Q: A methionine on one of the target's helices lies amid the site this nanobody covers. The target is a DUF1841 family protein from Pelagicoccus enzymogenes, with this sequence: MEENPRAKAAILEAVREQISSPESPYVGEHYKRLLDSGHDEQEVLELLGSVLAAEMWEISVQGRAFNEAQYIDRLAQLPDTSWMDEA

The nanobody starts as: EVQLQASGGGLVQAGGSLRLSCAASRSISTFLLMGWYRQAPGKQRELVASILKFGITNYPDSVKGRFAISRDNAENTVYLQMNSLKPEDTAVYYCNTIDPSLKEFWGQGTQVTVSS

Predicted complex (target, then binder):
Amino acid sequence: MEENPRAKAAILEAVREQISSPESPYVGEHYKRLLDSGHDEQEVLELLGSVLAAEMWEISVQGRAFNEAQYIDRLAQLPDTSWMDEA
Amino acid sequence: EVQLQASGGGLVQAGGSLRLSCAASRSISTFLLMGWYRQAPGKQRELVASILKFGITNYPDSVKGRFAISRDNAENTVYLQMNSLKPEDTAVYYCNTIDPSLKEFWGQGTQVTVSS
């Protein structure tokens, strides 16, 4: 997907909100896991952002509900993003 | 917490137009995604229009070219313009939003009835 700088910035801003939100504790957990495994913060935010962007795009095209289980599963696979090729 | 109020439904003859409104209780500029869905009796709810934060819109083929989603940030309102209405468009229409924390908010439905 071609990146729009304003869309990317909005996605990354939403990721930062998810990291600190008690409603999405799993996002903060994977943020810490990826930092602890040696990725720098910018790379971690972009990895988390790729999962969010895919979810938003799929919902916007398919009309499906937010799929929390799949979202968590995709986060757990990071830094592997091969699931993006299966759409 | 966000409250959404959908309005503008009614009875219209085939070929006619309606504009639905979805007023939000706070700024819509913060939402990642807003959408309009419909559900006819005995059918599953389906997406009819979506708009991403920076204006990208999507429509299923069944309404593409006839329906248009738009937003007015100053009025905190999302619209669905429905043109060339068909009896098959008869349904209850719902709006929803998704905020940055991935919380979904849904409005009450508004009935659209298209007579032949």

How should I read the comparisons?

A: Every structure and every effect on binding here is a computed prediction, not a measurement. Each design is compared with the parent sequence, meaning the best so far. Numbering runs sequentially along each chain and follows no antibody scheme.

Q: What does N58→Y do in the binder's CDR2?

A: Predicted affinity is far lower. N58 hydrogen-bonds to the target's S60 and rests against S60 and V61. With tyrosine, no reliable binding pose emerges, perhaps because the ring cannot reproduce the short amide's fit.

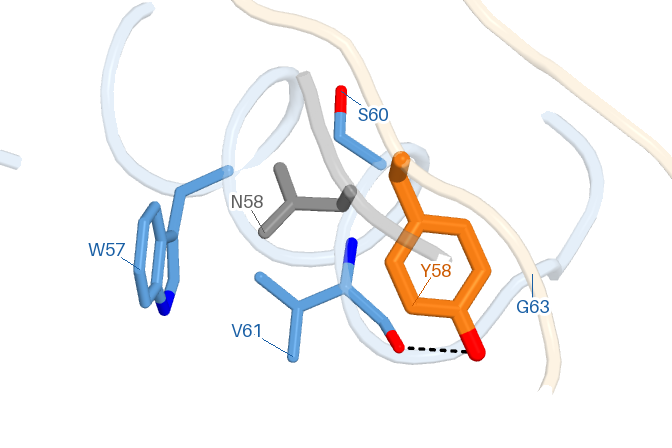
N58→Y beside target W57, S60 and V61, with the old side chain gray, the new one orange and target residues blue. Only one of the repeated predictions is pictured each time, with dashes for its possible hydrogen bonds; some don't hold up in repeat predictions, and the text doesn't count them.

Q: And L32→W, in CDR1?

A: It comes out far behind in the prediction. L32 sits against a nonpolar patch formed by the target's A14, L52 and that methionine, M56. Tryptophan is hydrophobic too, but probably too large, and the binder's placement becomes uncertain.

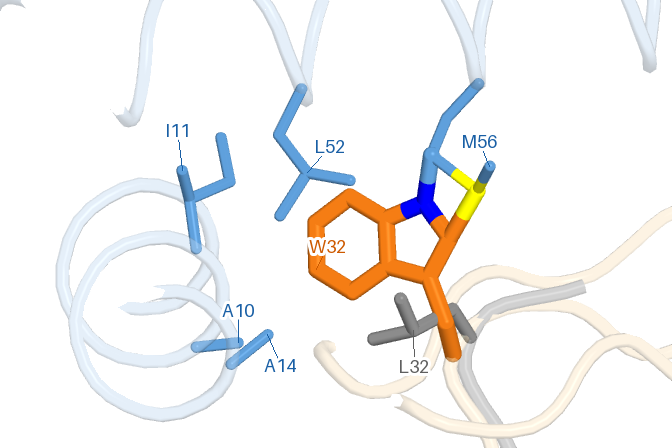
L32→W with target A14, L52 and M56.

Q: What about L32→R together with S101→I in CDR3?

A: Computed binding goes down sharply, with no dependable pose. In the parent sequence, S101 only grazes the target's E17, Q18 and S21. A charge on the nonpolar patch under L32 is a plausible cause, but the substitutions cannot be judged separately.

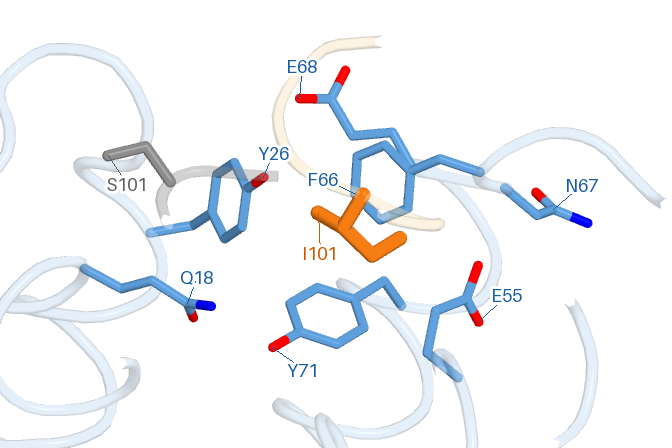
S101→I laid onto the earlier design's pose, with target Q18, E55, F66 and Y71.

Q: How does F54→L fare in CDR2?

A: It is predicted to diminish binding. F54 lies against the target's helical R6, A7 and A10. Leucine's contacts are uncertain, but it may cover those small alanines less well than a broad ring does.

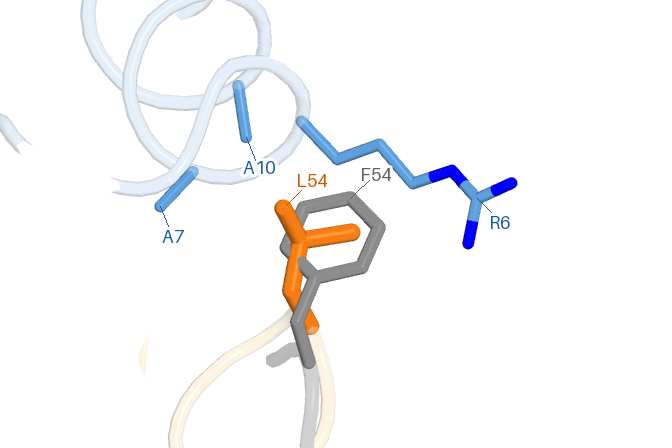
F54→L with target R6, A7 and A10.

Q: And S50→T, in the same loop?

A: Predicted affinity is lower. S50 touches the target's S60 and hydrogen-bonds to its backbone. Threonine keeps the hydroxyl, yet the design finds no settled pose, so the added methyl may crowd this close approach.

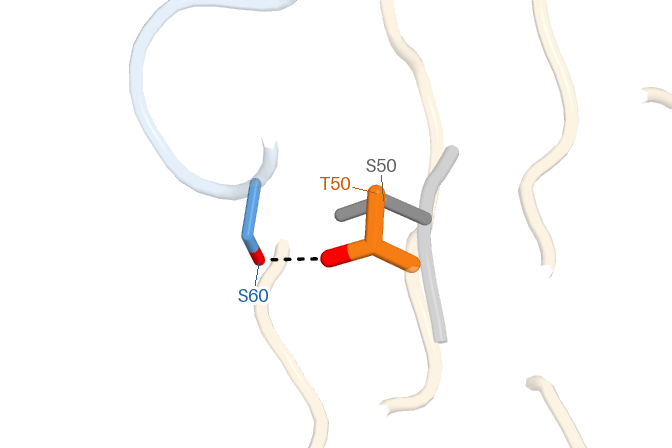
S50→T with target S60.

Q: Suppose the binder takes L33→A in CDR1 and L52→I in CDR2?

A: That pair falls far behind in the prediction. L33 contacts the target's I59 and S60, while the binder's L52 meets M56, W57 and S60. Shortening one and rebranching the other could loosen the fit along this helix, though no trustworthy pose shows which matters.

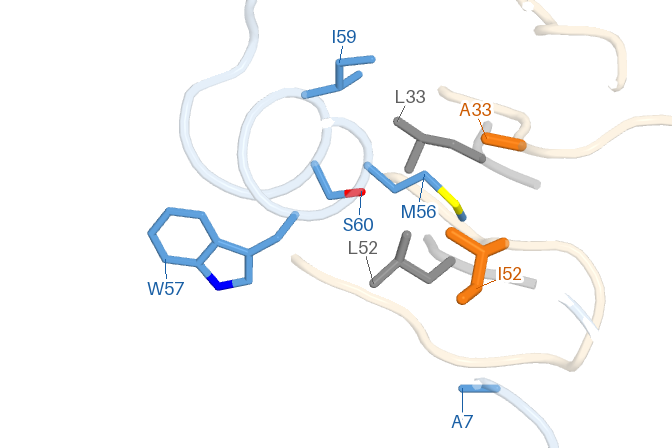
L33→A and L52→I with target M56, W57, I59 and S60.

Q: What happens with N58→L?

A: Computed binding drops steeply, and the complex is poorly defined. Leucine is close to asparagine in size but cannot hydrogen-bond to the target's S60, which suggests that filling the space is not enough.

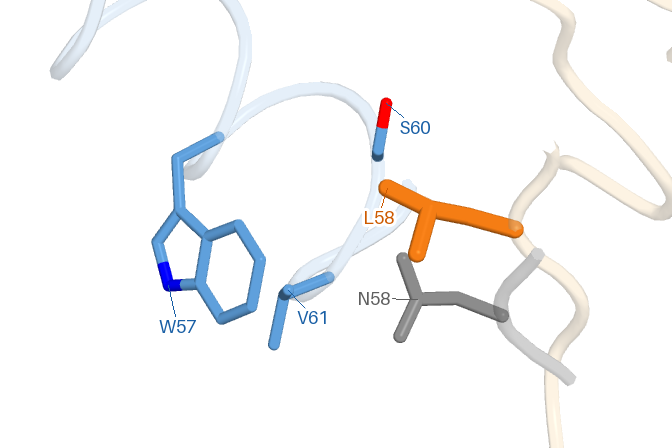
N58→L with target W57, S60 and V61.

Q: And L102→M, in CDR3?

A: Predicted affinity is about the same, so the parent sequence stays. L102 nestles among the target's L52, M56, F66 and Y71. Methionine keeps only F66, and the binder's I98 loses M56. These thinner contacts do not explain the even result.

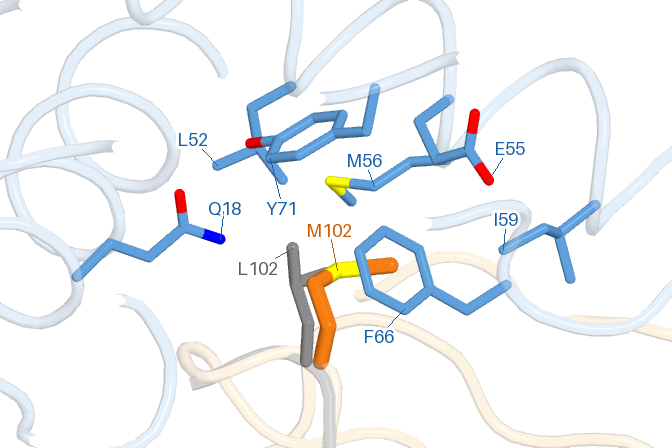
L102→M with target L52, M56, F66 and Y71.

Q: What comes of combining L32→I with F54→L?

A: The pair is predicted to diminish binding greatly, and no clear pose remains. F54→L alone costs less, so isoleucine probably adds a penalty. Its branch near the backbone may fit the target's A14, L52 and M56 less well.

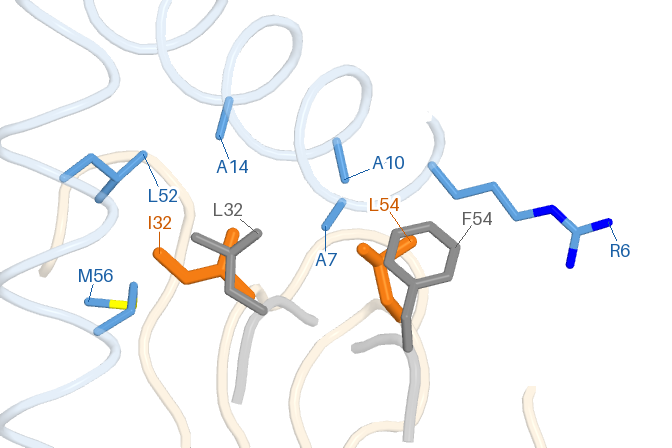
L32→I and F54→L with target R6, A7, A10, A14, L52 and M56.

Q: How about N58→K?

A: Predicted affinity is much lower, with no credible placement. Lysine can donate hydrogen bonds, but it is long and charged. Taken with tyrosine and leucine, it suggests that the target's S60 and V61 favor asparagine's combination of short reach and polarity.

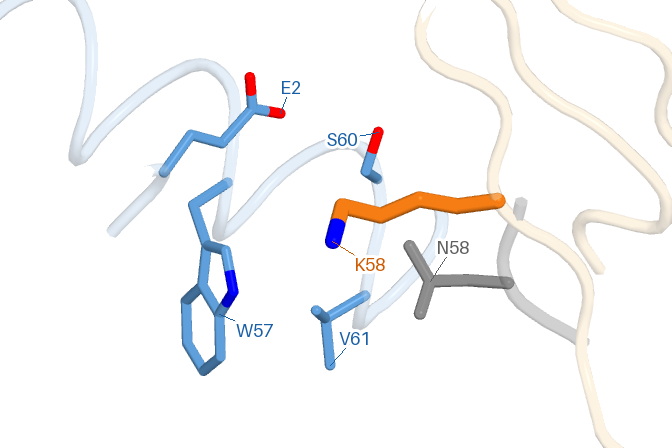
N58→K with target E2, W57, S60 and V61.

Q: And L32→D with K53→R in CDR2?

A: This design comes out far behind in the prediction, its pose unresolved. K53 touches the target's A10, and arginine keeps its charge. Burying aspartate on the nonpolar patch that L32 covers seems the likelier problem, although neither substitution is isolated.

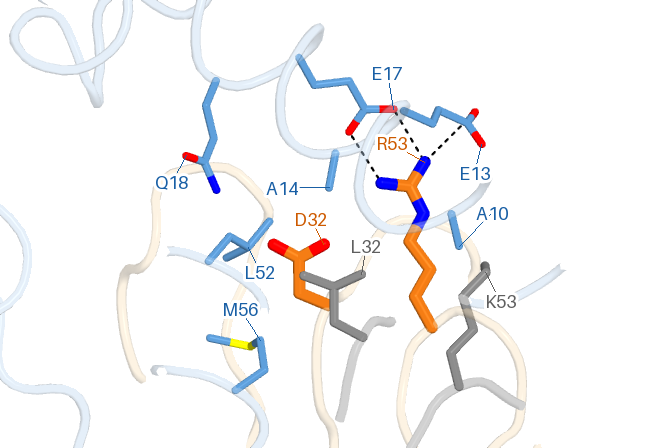
L32→D and K53→R with target A10, E13, A14, L52 and M56.

Q: What does L102→T do?

A: Computed binding goes down, and the new contacts cannot be assigned. Since methionine is tolerated, threonine may be too short and polar for the hydrophobic surface around the target's F66 and Y71.

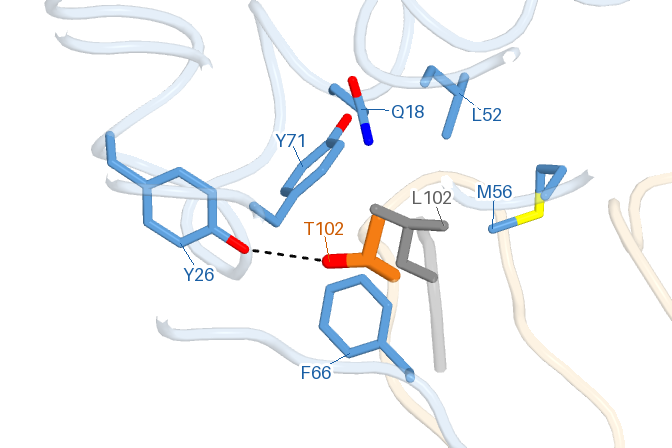
L102→T with target L52, M56, F66 and Y71.

Q: And the binder's L52→S?

A: It is predicted to diminish binding severely. Leucine covers the target's M56, W57 and S60, whereas the serine design has no reliable pose. A small hydroxyl presumably cannot replace that nonpolar surface.

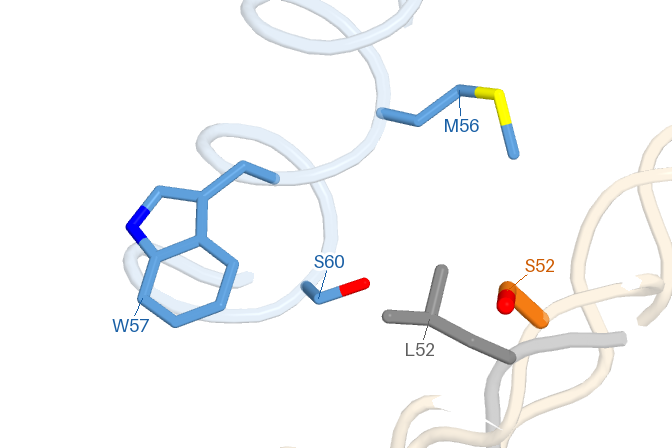
Binder L52→S with target M56, W57 and S60.

Q: What about P100→I in CDR3?

A: Predicted affinity is far lower. P100 presses on the target's A14 and E17, and its backbone hydrogen-bonds to Q18. Isoleucine leaves the placement in doubt, perhaps because proline's ring holds the loop in the shape those contacts need.

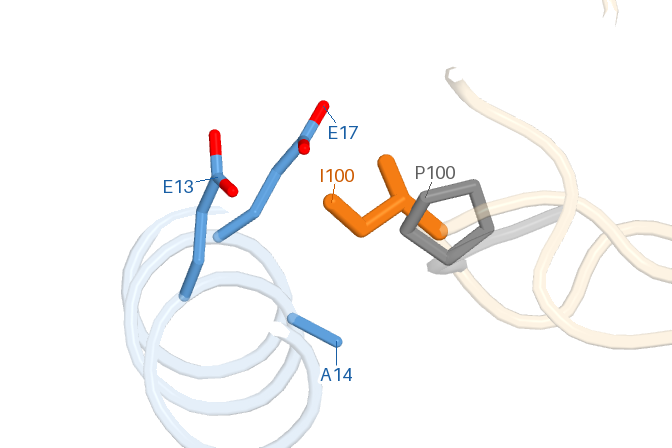
P100→I with target E13, A14 and E17.

Q: How do K53→V and S101→V fare together?

A: They come out ahead in the prediction, and this design becomes the parent sequence. V53 still touches the target's A10. V101 rests against E17, Q18 and E23, where serine made only glancing contact, possibly using the carbon stems of those polar side chains. Elsewhere, the binder's Y37, L52 and I98 lose contact with G63, W57 and M56, respectively. This comparison alone cannot divide the credit.

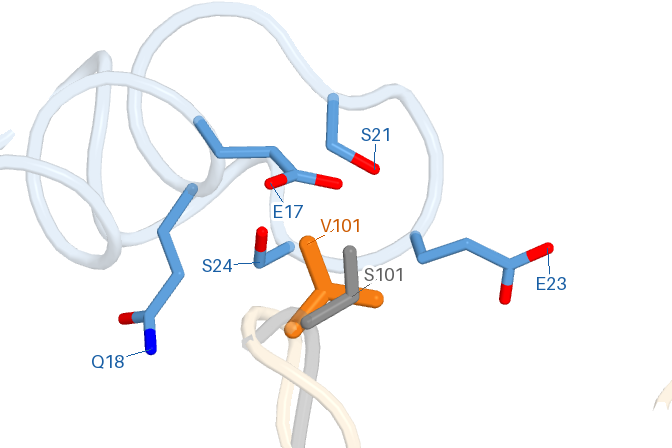
S101→V with target E17, Q18, S21 and E23.

Q: And I28→V, in CDR1?

A: Computed binding goes up, so V28 joins the parent sequence. Neither side chain steadily touches the target. However, the binder's Y37 regains G63, its L52 regains W57, and N58 now reaches W57 too. The effect may be indirect, through how CDR1 settles.

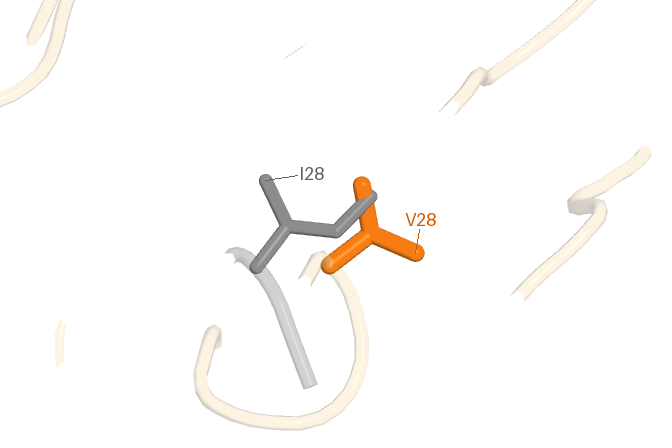
I28→V, with no target residue near enough to draw.

Q: What does L33→I do?

A: It is predicted to boost binding and is carried forward. Leucine contacts the target's I59 and S60, whereas isoleucine contacts M56 and I59. The binder's L52 loses W57 again. Shifting toward methionine may give position 33 a better hydrophobic match.

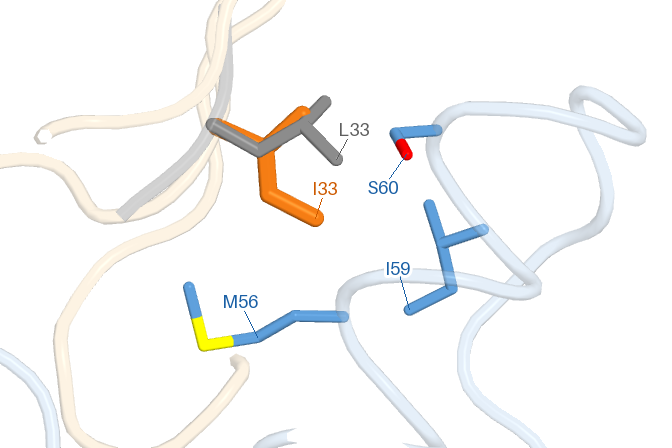
L33→I with target M56, I59 and S60.

Q: And V53→K, restoring the lysine?

A: Predicted affinity is essentially unchanged, and the parent sequence keeps valine. Here V53 only brushes the target's A10 and M56, while lysine brushes A10 and E13, and the binder's L52 loses M56. This indifference suggests that S101→V supplies the earlier pair's gain, though the background now differs.

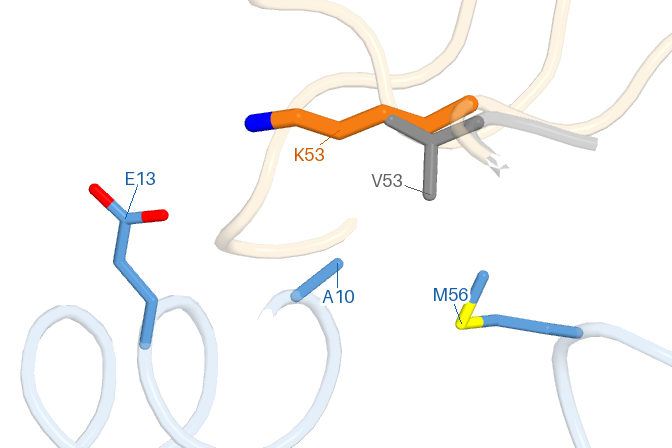
V53→K with target A10, E13 and M56.

Q: Which design is best overall?

A: The one carrying I28→V, L33→I, K53→V and S101→V. Its predicted affinity is far higher than the starting design's, and its interface is modelled with confidence. Its sequence is: EVQLQASGGGLVQAGGSLRLSCAASRSVSTFLIMGWYRQAPGKQRELVASILVFGITNYPDSVKGRFAISRDNAENTVYLQMNSLKPEDTAVYYCNTIDPVLKEFWGQGTQVTVSS

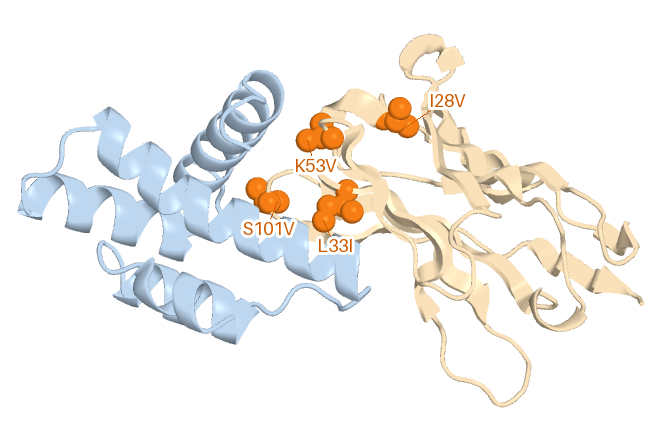
The whole final complex, with the target pale blue, the binder pale orange and side chains that differ from the start as orange spheres.

Q: So what does this target want from a binder?

A: The predictions favor closely fitted hydrophobic side chains around the target's M56: leucine at binder positions 32 and 52, isoleucine at 33, and phenylalanine at 54, which reaches A7 and M56 in the final design. Beside them, the target's S60 is best served by small hydrogen-bonding partners, S50 and N58.

In CDR3, they favor proline at 100, probably valine at 101, and leucine or methionine at 102, facing the target's F66. The binder's K103 forms a salt bridge with E23, and its E104 hydrogen-bonds to the backbone of F66, though no substitution tests either. Position 53 accepts valine or lysine, and valine at 28 helps from outside the interface.

They disfavor replacing N58 or P100, enlarging S50, trading the ring of F54 for leucine, and putting small polar residues at binder positions 52 or 102. At 32, they argue against extra bulk, and probably against charge or branching near the backbone as well.